Tuning an antibody against the beta strands of Hfq

A tyrosine sits on one of the beta strands of Hfq, offering both an aromatic ring and a hydrogen-bonding hydroxyl, with a glutamine and a lysine close by. The target is this RNA-binding protein from a Bacillota bacterium, and the binder is an antibody Fv. Every structure and binding effect here is a computer prediction, and none has been measured.

Target: MNKLTQNLQDRFLDLLRSQNIAVTVYLLNGYQIKGVITGFDSFTIVVSDGTREDLIYKHAISTITPSRFVNFIPTKEKGENAESG

Starting antibody: VH: QVQLVQSGAEVKKPGSSVKVSCKASGGFFRRTNISWVRQAPGQGLEWMGRIILMTGTANYAQKFQGRVTITADESTSTAYMELSSLRSEDTAVYYCASEDIYGFPPGNYFTIWGQGTMVTVSS VL: DIQMTQSPSSLSASVGDRVTITCRASQGILPFLAWYQQKPGKAPKLLIYDADRLQTGVPSRFSGSGSGTDFTFTISSLQPEDIATYYCQQNFKTPYTFGGGTKVEIK

Predicted complex (target, then binder):
Amino acid sequence: MNKLTQNLQDRFLDLLRSQNIAVTVYLLNGYQIKGVITGFDSFTIVVSDGTREDLIYKHAISTITPSRFVNFIPTKEKGENAESG
Amino acid sequence: QVQLVQSGAEVKKPGSSVKVSCKASGGFFRRTNISWVRQAPGQGLEWMGRIILMTGTANYAQKFQGRVTITADESTSTAYMELSSLRSEDTAVYYCASEDIYGFPPGNYFTIWGQGTMVTVSS
Amino acid sequence: DIQMTQSPSSLSASVGDRVTITCRASQGILPFLAWYQQKPGKAPKLLIYDADRLQTGVPSRFSGSGSGTDFTFTISSLQPEDIATYYCQQNFKTPYTFGGGTKVEIK
Repeated sequence: MNKLTQNLQDRFLDLLRSQNIAVTVYLLNGYQIKGVITGFDSFTIVVSDGTREDLIYKHAISTITPSRFVNFIPTKEKGENAESG
Repeated sequence: QVQLVQSGAEVKKPGSSVKVSCKASGGFFRRTNISWVRQAPGQGLEWMGRIILMTGTANYAQKFQGRVTITADESTSTAYMELSSLRSEDTAVYYCASEDIYGFPPGNYFTIWGQGTMVTVSS
Repeated sequence: DIQMTQSPSSLSASVGDRVTITCRASQGILPFLAWYQQKPGKAPKLLIYDADRLQTGVPSRFSGSGSGTDFTFTISSLQPEDIATYYCQQNFKTPYTFGGGTKVEIK
């Protein structure tokens, strides 16, 4: 990725995908999809639970919650330095 | 922050129905899901179903499909569980539990529980 | 439905002992597993979420580990106030099934 595509969303999704971090994806309708992000583009993410994959349009997503801490914000404040387990 | 207060104990005859209430106070009622979990005397915990308060949509464990109805009234911040065609094996403590979608921990974990409602089904 | 097999069903240990409880899922659940403590006459209390994350306010002697199908809950040094029944629960797919419970007693 070049610098023009490294926004907070892309950085977040790429860390989750590359580190194979399990997530809960909350949809705008309140339903939840749990799995690992295996890919994404500008409009979609792909979430796999090991038996199936769901292609989810980003505009249908409310929140993506990782199962463990992910430091994806540049560390300019002490509280954001990586001390979480 | 969210507190869940349930209706009082009930004694019911076989074949009747029971409706247990679960009133939420504090926090944002609409931003949570309410699950119902029961526990027969001396037994383990059994998940019955949940309601997604954002949409009013409920889903149920297959064991209870057709006998349980979970609803909510946003104006009173109250969820309800109604179990019909009661049998003696439905004697249990019924808990409501909430997951705070924006709290910690996020997700389907039951961080807040009601005090429980004893429902006794006997002739 | 995902079956949760919890063992042992009961145990007795002395104050200060290390206590270990296991939970096995019938299929992979990633790390989506919780541990609850329940004392008689009370609602369950969440201790551990996402297999190994300690809930706020829970003493550090409680811990969890595992991913996939095999999970472990540990009390590093059993205290008198830890007498309770402990349950695992998978939170991966509905119905969110519980293990059968483990009753922990002090000798």

Numbering runs sequentially along each chain, without an antibody numbering scheme. Antibody residues are marked heavy or light, and all others belong to Hfq. Each design is built on and compared with the reference, meaning the best design so far.

At the start, heavy CDR-H3 reaches that tyrosine, Tyr26, along with Gln32, Lys34 and Thr65, while CDR-H2 covers Asn29, Gly30 and Tyr31. The light chain spreads over Ala22, Val23, Lys34, Gly35, Asp49, Ser67 and Arg68.

The first design, light D50E, is a predicted loss. This CDR-L2 position rests against Ser67 with either side chain, but light Leu30 loses Ala22 and light Phe32 loses Val23. The charge is unchanged, so the extra methylene may be nudging CDR-L1 away from its hydrophobic patch.

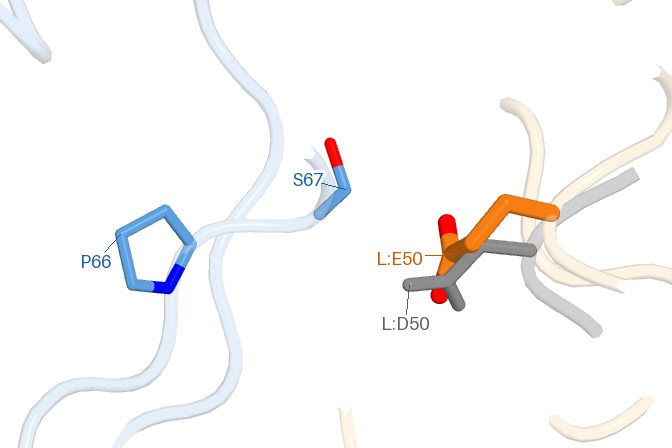
Light D50E near Pro66 and Ser67, with the old side chain in gray, the new one in orange and target residues in blue. Each close-up shows one of several predicted models, with close polar atoms joined by dashes; the discussion ignores those that don't recur across predictions.

Heavy P106N + heavy G107I + light L30S ranks far lower. Previously heavy Pro106 lay against Thr65, heavy Gly107 made a backbone hydrogen bond to Tyr26, and light Leu30 covered Ala22 and Gly35. The variant cannot be placed reliably, so its contacts are unknown and no single swap can be blamed.

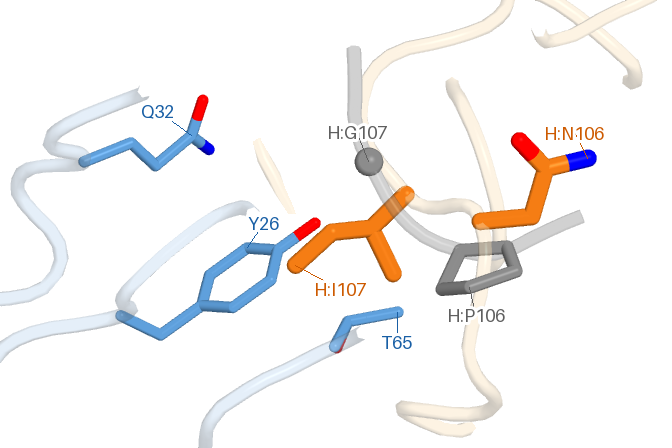
Heavy G107I + P106N laid onto the earlier pose, with Tyr26, Gln32 and Thr65.

Heavy T55N is computed to be favorable. In CDR-H2, threonine simply leans on Asn29, whereas asparagine hydrogen-bonds to that loop residue's backbone. The amide's longer reach probably explains the gain, which comes even though light Arg53 loses Arg68. This becomes the reference.

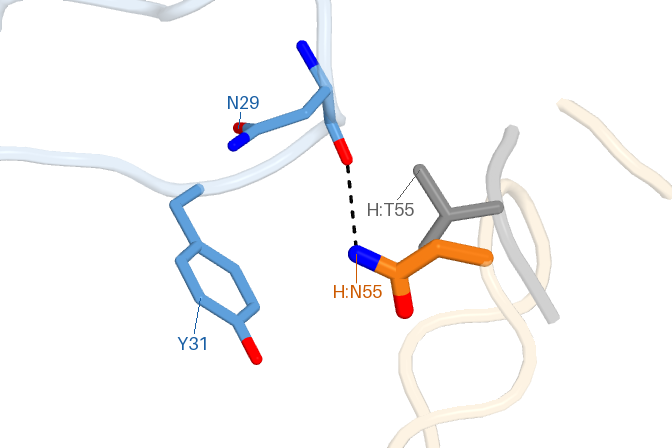
Heavy T55N beside Asn29 and Tyr31.

Heavy G107I + heavy N108D + light F92L is predicted to bind more tightly. Heavy Asn108 in CDR-H3 had hydrogen-bonded to Gln32 and Lys34. Aspartate forms a salt bridge with Lys34, sits against Tyr26 and Gln32, and makes a backbone hydrogen bond to Tyr26. Heavy Ile107 only grazes Tyr26, and light Leu92 keeps the phenylalanine's contacts with Lys34 and Asp49.

Nearby, heavy Pro106 engages Tyr26 and heavy Asn33 bonds to the Gly30 backbone, while heavy Thr57 loses its hold on Tyr31. The new charge pair is a plausible cause, although this design does not isolate it. All three swaps carry forward.

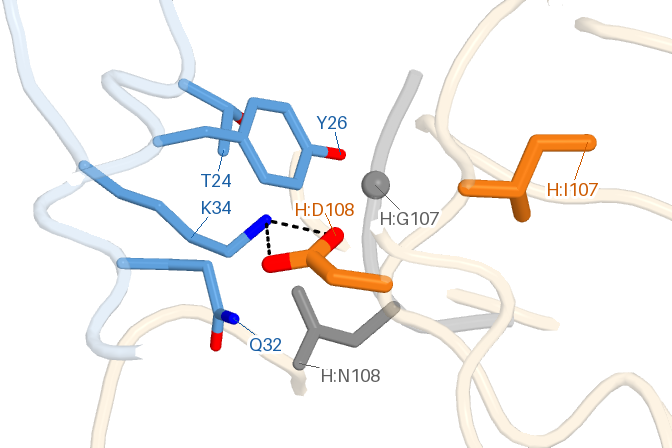
Heavy N108D + G107I with Thr24, Tyr26, Gln32 and Lys34.

With heavy P106L + heavy I107L + heavy D108Y + light R53I, the predicted loss is large. None of the three new CDR-H3 residues keeps a lasting contact, so the Lys34 salt bridge and their bonds to Tyr26 disappear. Light Ile53 also lacks the arginine's hydrogen bonds to the Pro66 and Ser67 backbone. Greasy or bulky side chains seem a poor substitute for these polar links.

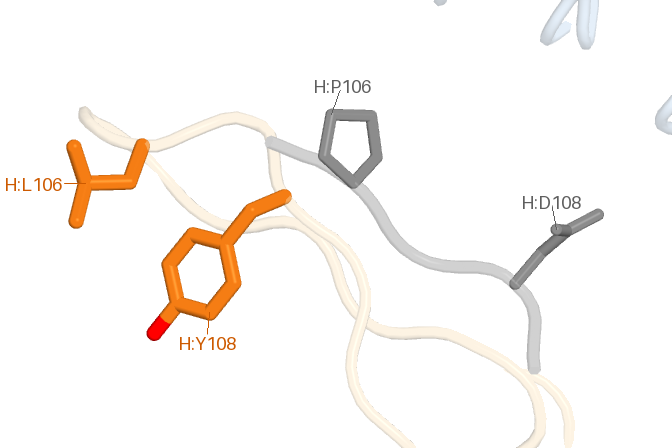
Heavy D108Y + P106L, with the old binder laid onto the new pose and no target residue close enough to draw.

Heavy I52V + light R53W + light N91D + light L92D is computed to be strongly unfavorable. Heavy Val52 still covers Gly30 and Tyr31. Light Trp53 lies along Ser67 and Arg68, keeping the backbone bond to Ser67 but not Pro66, and light Asp91 gains a salt bridge to Lys34. However, light Asp92 gives up the leucine's packing on Lys34 and Asp49, and light Lys93 loses its bond to Thr51. Added acids in CDR-L3 may repel Asp49, so a new salt bridge is no guarantee.

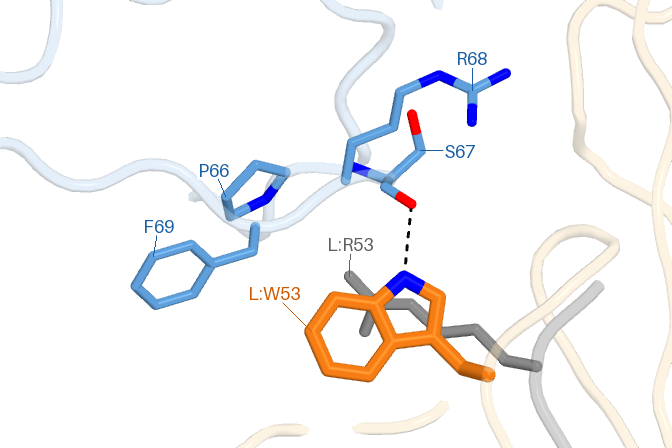
Light R53W beside Pro66, Ser67, Arg68 and Phe69.

The combination heavy R50G + heavy I101L + light L30I + light F32Q also ranks much lower. In the reference, heavy Arg50 skims Tyr31 and Gln32, heavy Ile101 meets Tyr26, and light Leu30 and Phe32 together cover Ala22, Val23, Lys34 and Gly35. No trustworthy pose emerges for the variant. Putting a polar amide in place of the ring on that hydrophobic patch is one suspect.

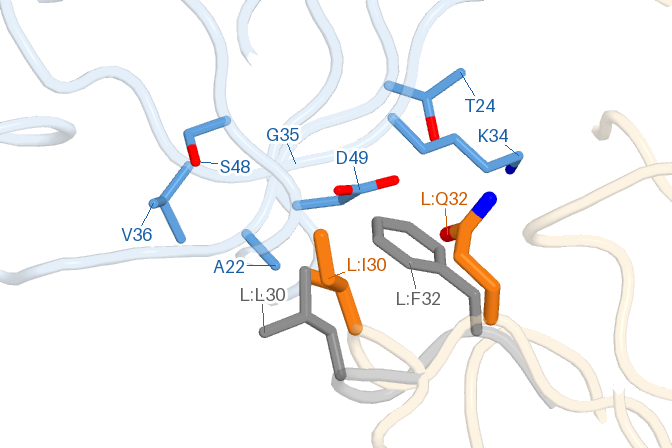
Light L30I + F32Q laid onto the earlier pose, with residues including Ala22, Lys34 and Gly35.

Heavy N33D + heavy P106G + light Q27H + light F32L is predicted to bind far more weakly. Heavy Asp33 in CDR-H1 drops the bond to the Gly30 backbone, perhaps because a carboxylate cannot donate one. Heavy Gly106 loses Tyr26, light Leu32 retains Ala22 but not Val23 or Lys34, and light His27 loses a faint contact with Thr51. The antibody shifts, gaining contacts at Ser67 while CDR-H2 releases Asn29, Gly30 and Tyr31.

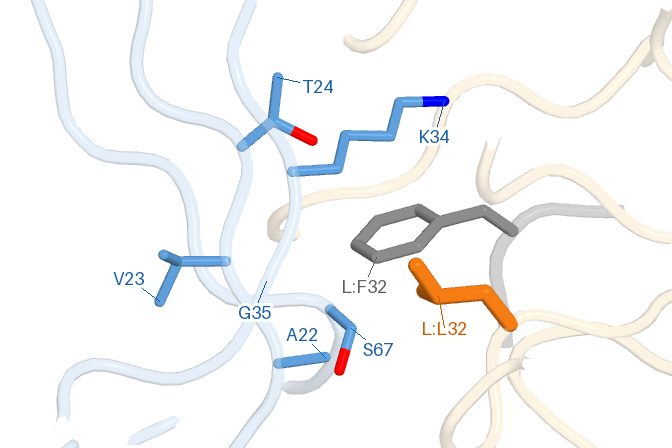
Light F32L with residues including Ala22, Val23 and Lys34.

Heavy Y102F ranks about level with the reference and is not kept. The CDR-H3 tyrosine brushes Leu28, and phenylalanine brushes Leu27, Leu28 and Ser62. Heavy Pro106 picks up Thr63 while light Arg53 loses its bond to Ser67. The hydroxyl appears dispensable.

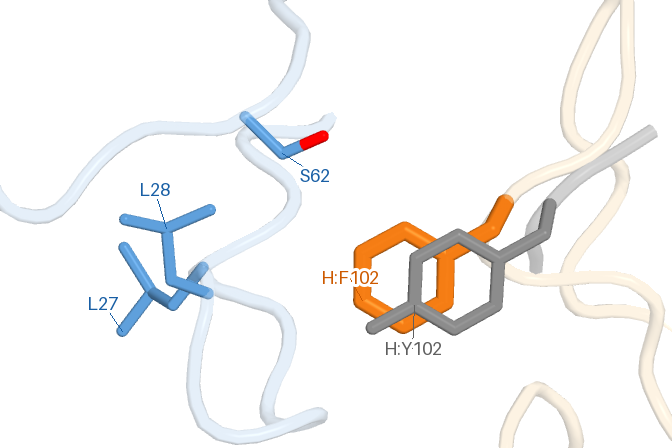
Heavy Y102F near Leu27, Leu28 and Ser62.

Heavy D108L + light D50Q + light R53D brings a steep predicted loss. The swaps remove the acid facing Lys34, neutralize a residue at the edge of Ser67, and reverse the charge of the arginine that bonded to the Pro66 and Ser67 backbone. Any of these could matter, and the modelled pose is too uncertain to say more.

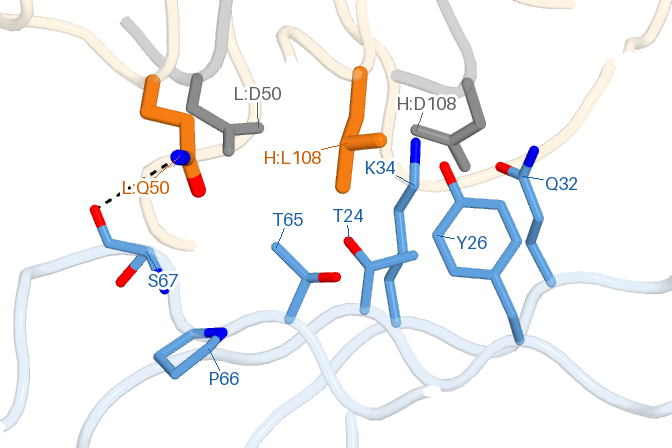
Heavy D108L + light D50Q with residues including Tyr26, Gln32, Lys34 and Ser67.

Heavy Y109I is computed to be unfavorable. The tyrosine only just reaches Lys34, and isoleucine makes no persistent contact. Heavy Met54 slides from Asn29 to Gly30, and light Asp50 settles against Ser67. These small changes hardly explain the result, though the ring may help support CDR-H3.

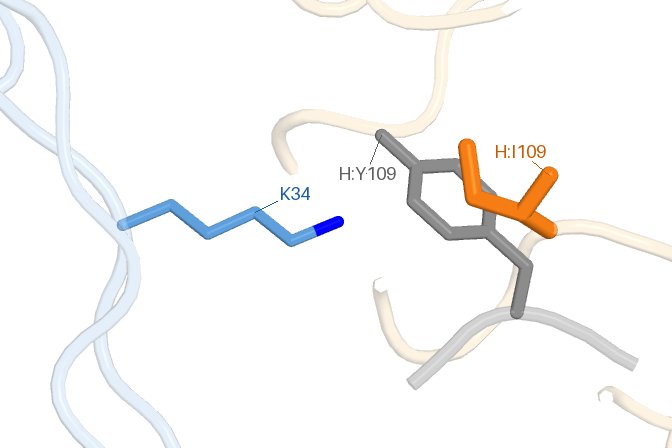
Heavy Y109I near Lys34.

Heavy L53G + heavy M54I + heavy Y102F + light T94L gives a predicted gain. Heavy Ile54 takes over the methionine's place on Asn29, and heavy Phe102 now settles onto Leu28 and Ser62. Heavy position 53 and light position 94 have no steady hold on Hfq before or after. Heavy Asn59 gains packing and a hydrogen bond with Tyr31, and heavy Pro106 adds Thr63 but loses its backbone bond to Tyr26.

Heavy Y102F was neutral alone, so the benefit probably involves the other swaps, perhaps through a reshaped CDR-H2. All four enter the reference.

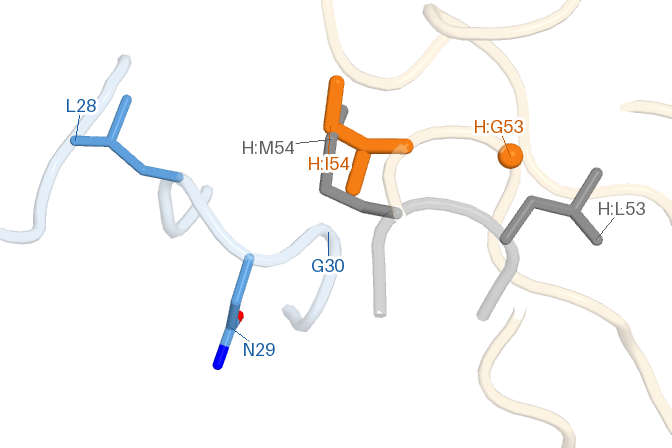
Heavy M54I + L53G beside Leu28, Asn29 and Gly30.

Heavy I52R + heavy T57I + heavy D108S ranks well below the reference, by a large margin. Heavy Arg52 still lies over Gly30 and Tyr31, and heavy position 57 stays marginal, but heavy Asn59 loses Tyr31. Heavy Ser108 keeps the packing and the backbone bond to Tyr26, yet loses the other hydrogen bonds to Tyr26 and Gln32 and offers Lys34 only a neutral one. Both the lost charge and crowding in CDR-H2 could contribute.

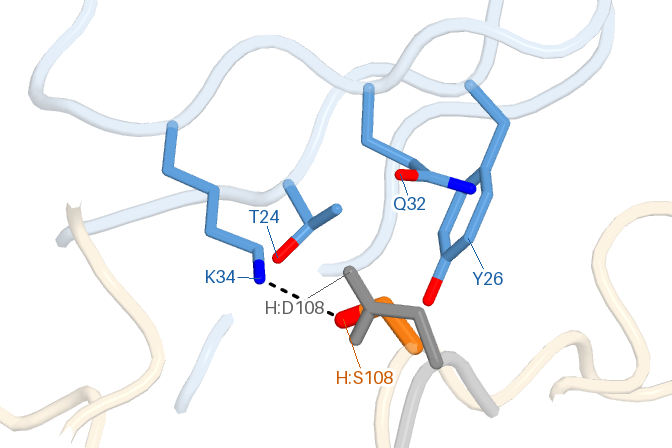
Heavy D108S with Thr24, Tyr26, Gln32 and Lys34.

For heavy I52V + heavy F102G + light P31F + light N91W, predicted binding is much weaker. Side chains shrink over Gly30 and Tyr31 and vanish over Leu28 and Ser62, while large rings replace small residues beside Ala22 and Lys34. Cavities and clashes are both conceivable, but there is no dependable pose in which to check.

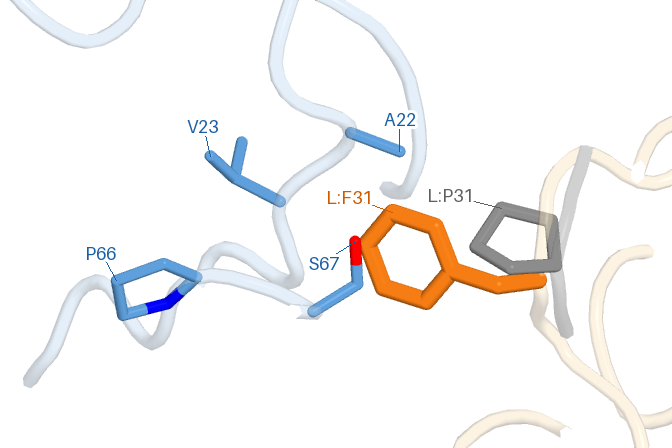
Light P31F laid onto the earlier pose, with Ala22, Val23, Pro66 and Ser67.

Heavy D108G alone is a large predicted loss. Glycine keeps none of the aspartate's contacts with Tyr26, Gln32 or Lys34. Heavy Ile107 moves onto Tyr26 and heavy Phe104 onto Thr65, but heavy Asn33, Ile54 and Asn59 lose links to Gly30, Asn29 and Tyr31. The aspartate seems to hold the wider heavy-chain interface in register, and glycine's flexibility may add to the damage.

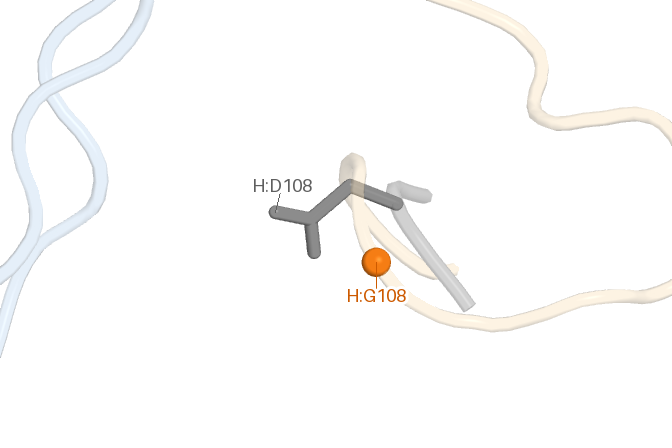
Heavy D108G, with the old binder laid onto the new pose and no target residue near enough to draw.

Heavy D108N, a return to the starting residue, ranks lower. Asparagine keeps the packing, the backbone bond to Tyr26 and hydrogen bonds to Gln32 and Lys34. It loses the salt bridge and the other bond to Tyr26, and heavy Glu99 lets go of Gln32. Since the two side chains are nearly the same shape, this is the cleanest evidence that the negative charge helps.

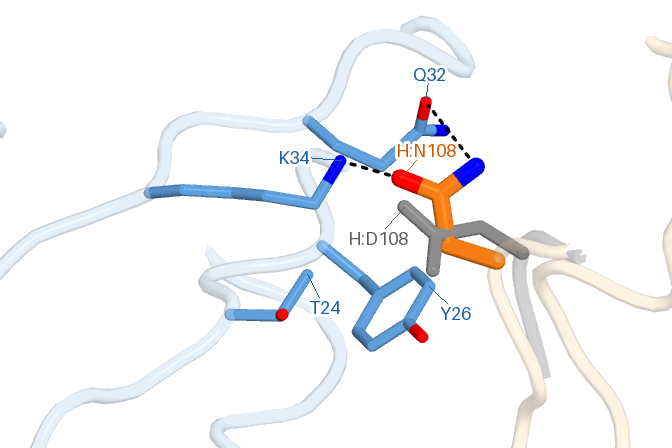
Heavy D108N with Thr24, Tyr26, Gln32 and Lys34.

Heavy T57L leaves the prediction essentially unchanged. Threonine sits at the fringe of Tyr31 and leucine makes no stable contact, so this CDR-H2 position apparently contributes little. The swap is not kept.

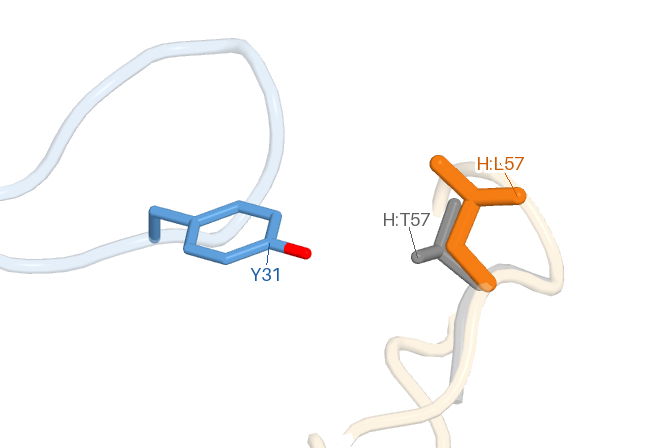
Heavy T57L near Tyr31.

The best design overall carries heavy L53G + M54I + T55N + Y102F + G107I + N108D and light F92L + T94L. It ranks far above the start, and its interface is predicted with confidence.

Final antibody: VH: QVQLVQSGAEVKKPGSSVKVSCKASGGFFRRTNISWVRQAPGQGLEWMGRIIGINGTANYAQKFQGRVTITADESTSTAYMELSSLRSEDTAVYYCASEDIFGFPPIDYFTIWGQGTMVTVSS VL: DIQMTQSPSSLSASVGDRVTITCRASQGILPFLAWYQQKPGKAPKLLIYDADRLQTGVPSRFSGSGSGTDFTFTISSLQPEDIATYYCQQNLKLPYTFGGGTKVEIK

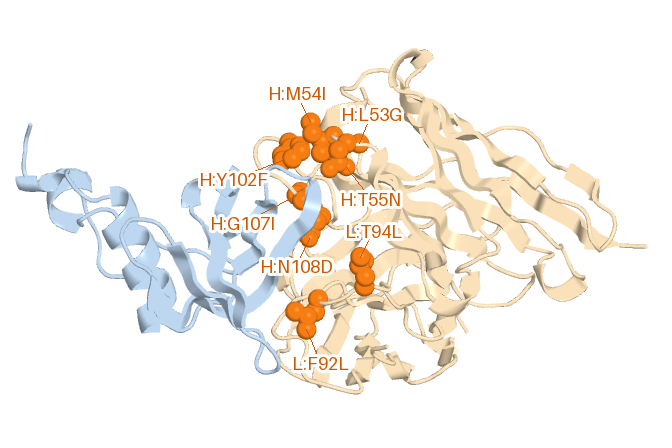
The final complex, with Hfq in pale blue, the antibody in pale orange and side chains that differ from the start as orange spheres.

What the predictions favor most clearly is aspartate at heavy 108, pairing with Lys34 and hydrogen-bonding to Tyr26 and Gln32. Asparagine there is second best of those tested singly, and glycine is much worse. Around it, heavy Ile101 and Pro106 provide nonpolar cover for Tyr26, and heavy Arg50 and Glu99 bond to Gln32.

The stretch from Leu28 to Tyr31 suits amides backed by hydrophobic packing. Heavy Asn55, a gain on its own, and heavy Asn33 reach the target backbone, while heavy Asn59 bonds to Tyr31. Heavy Ile52, Ile54 and Phe102 supply the packing.

On the light chain, the predictions favor keeping nonpolar Leu30, Pro31 and Phe32 over the Ala22 patch, Leu92 against Lys34, Lys93 opposite Asp49, and Arg53 at the Ser67 backbone, although these were tested only in combinations or not at all. They argue against lengthening light Asp50 to glutamate or replacing heavy Tyr109 with isoleucine and, less certainly, against adding acids near Asp49 or removing heavy Pro106.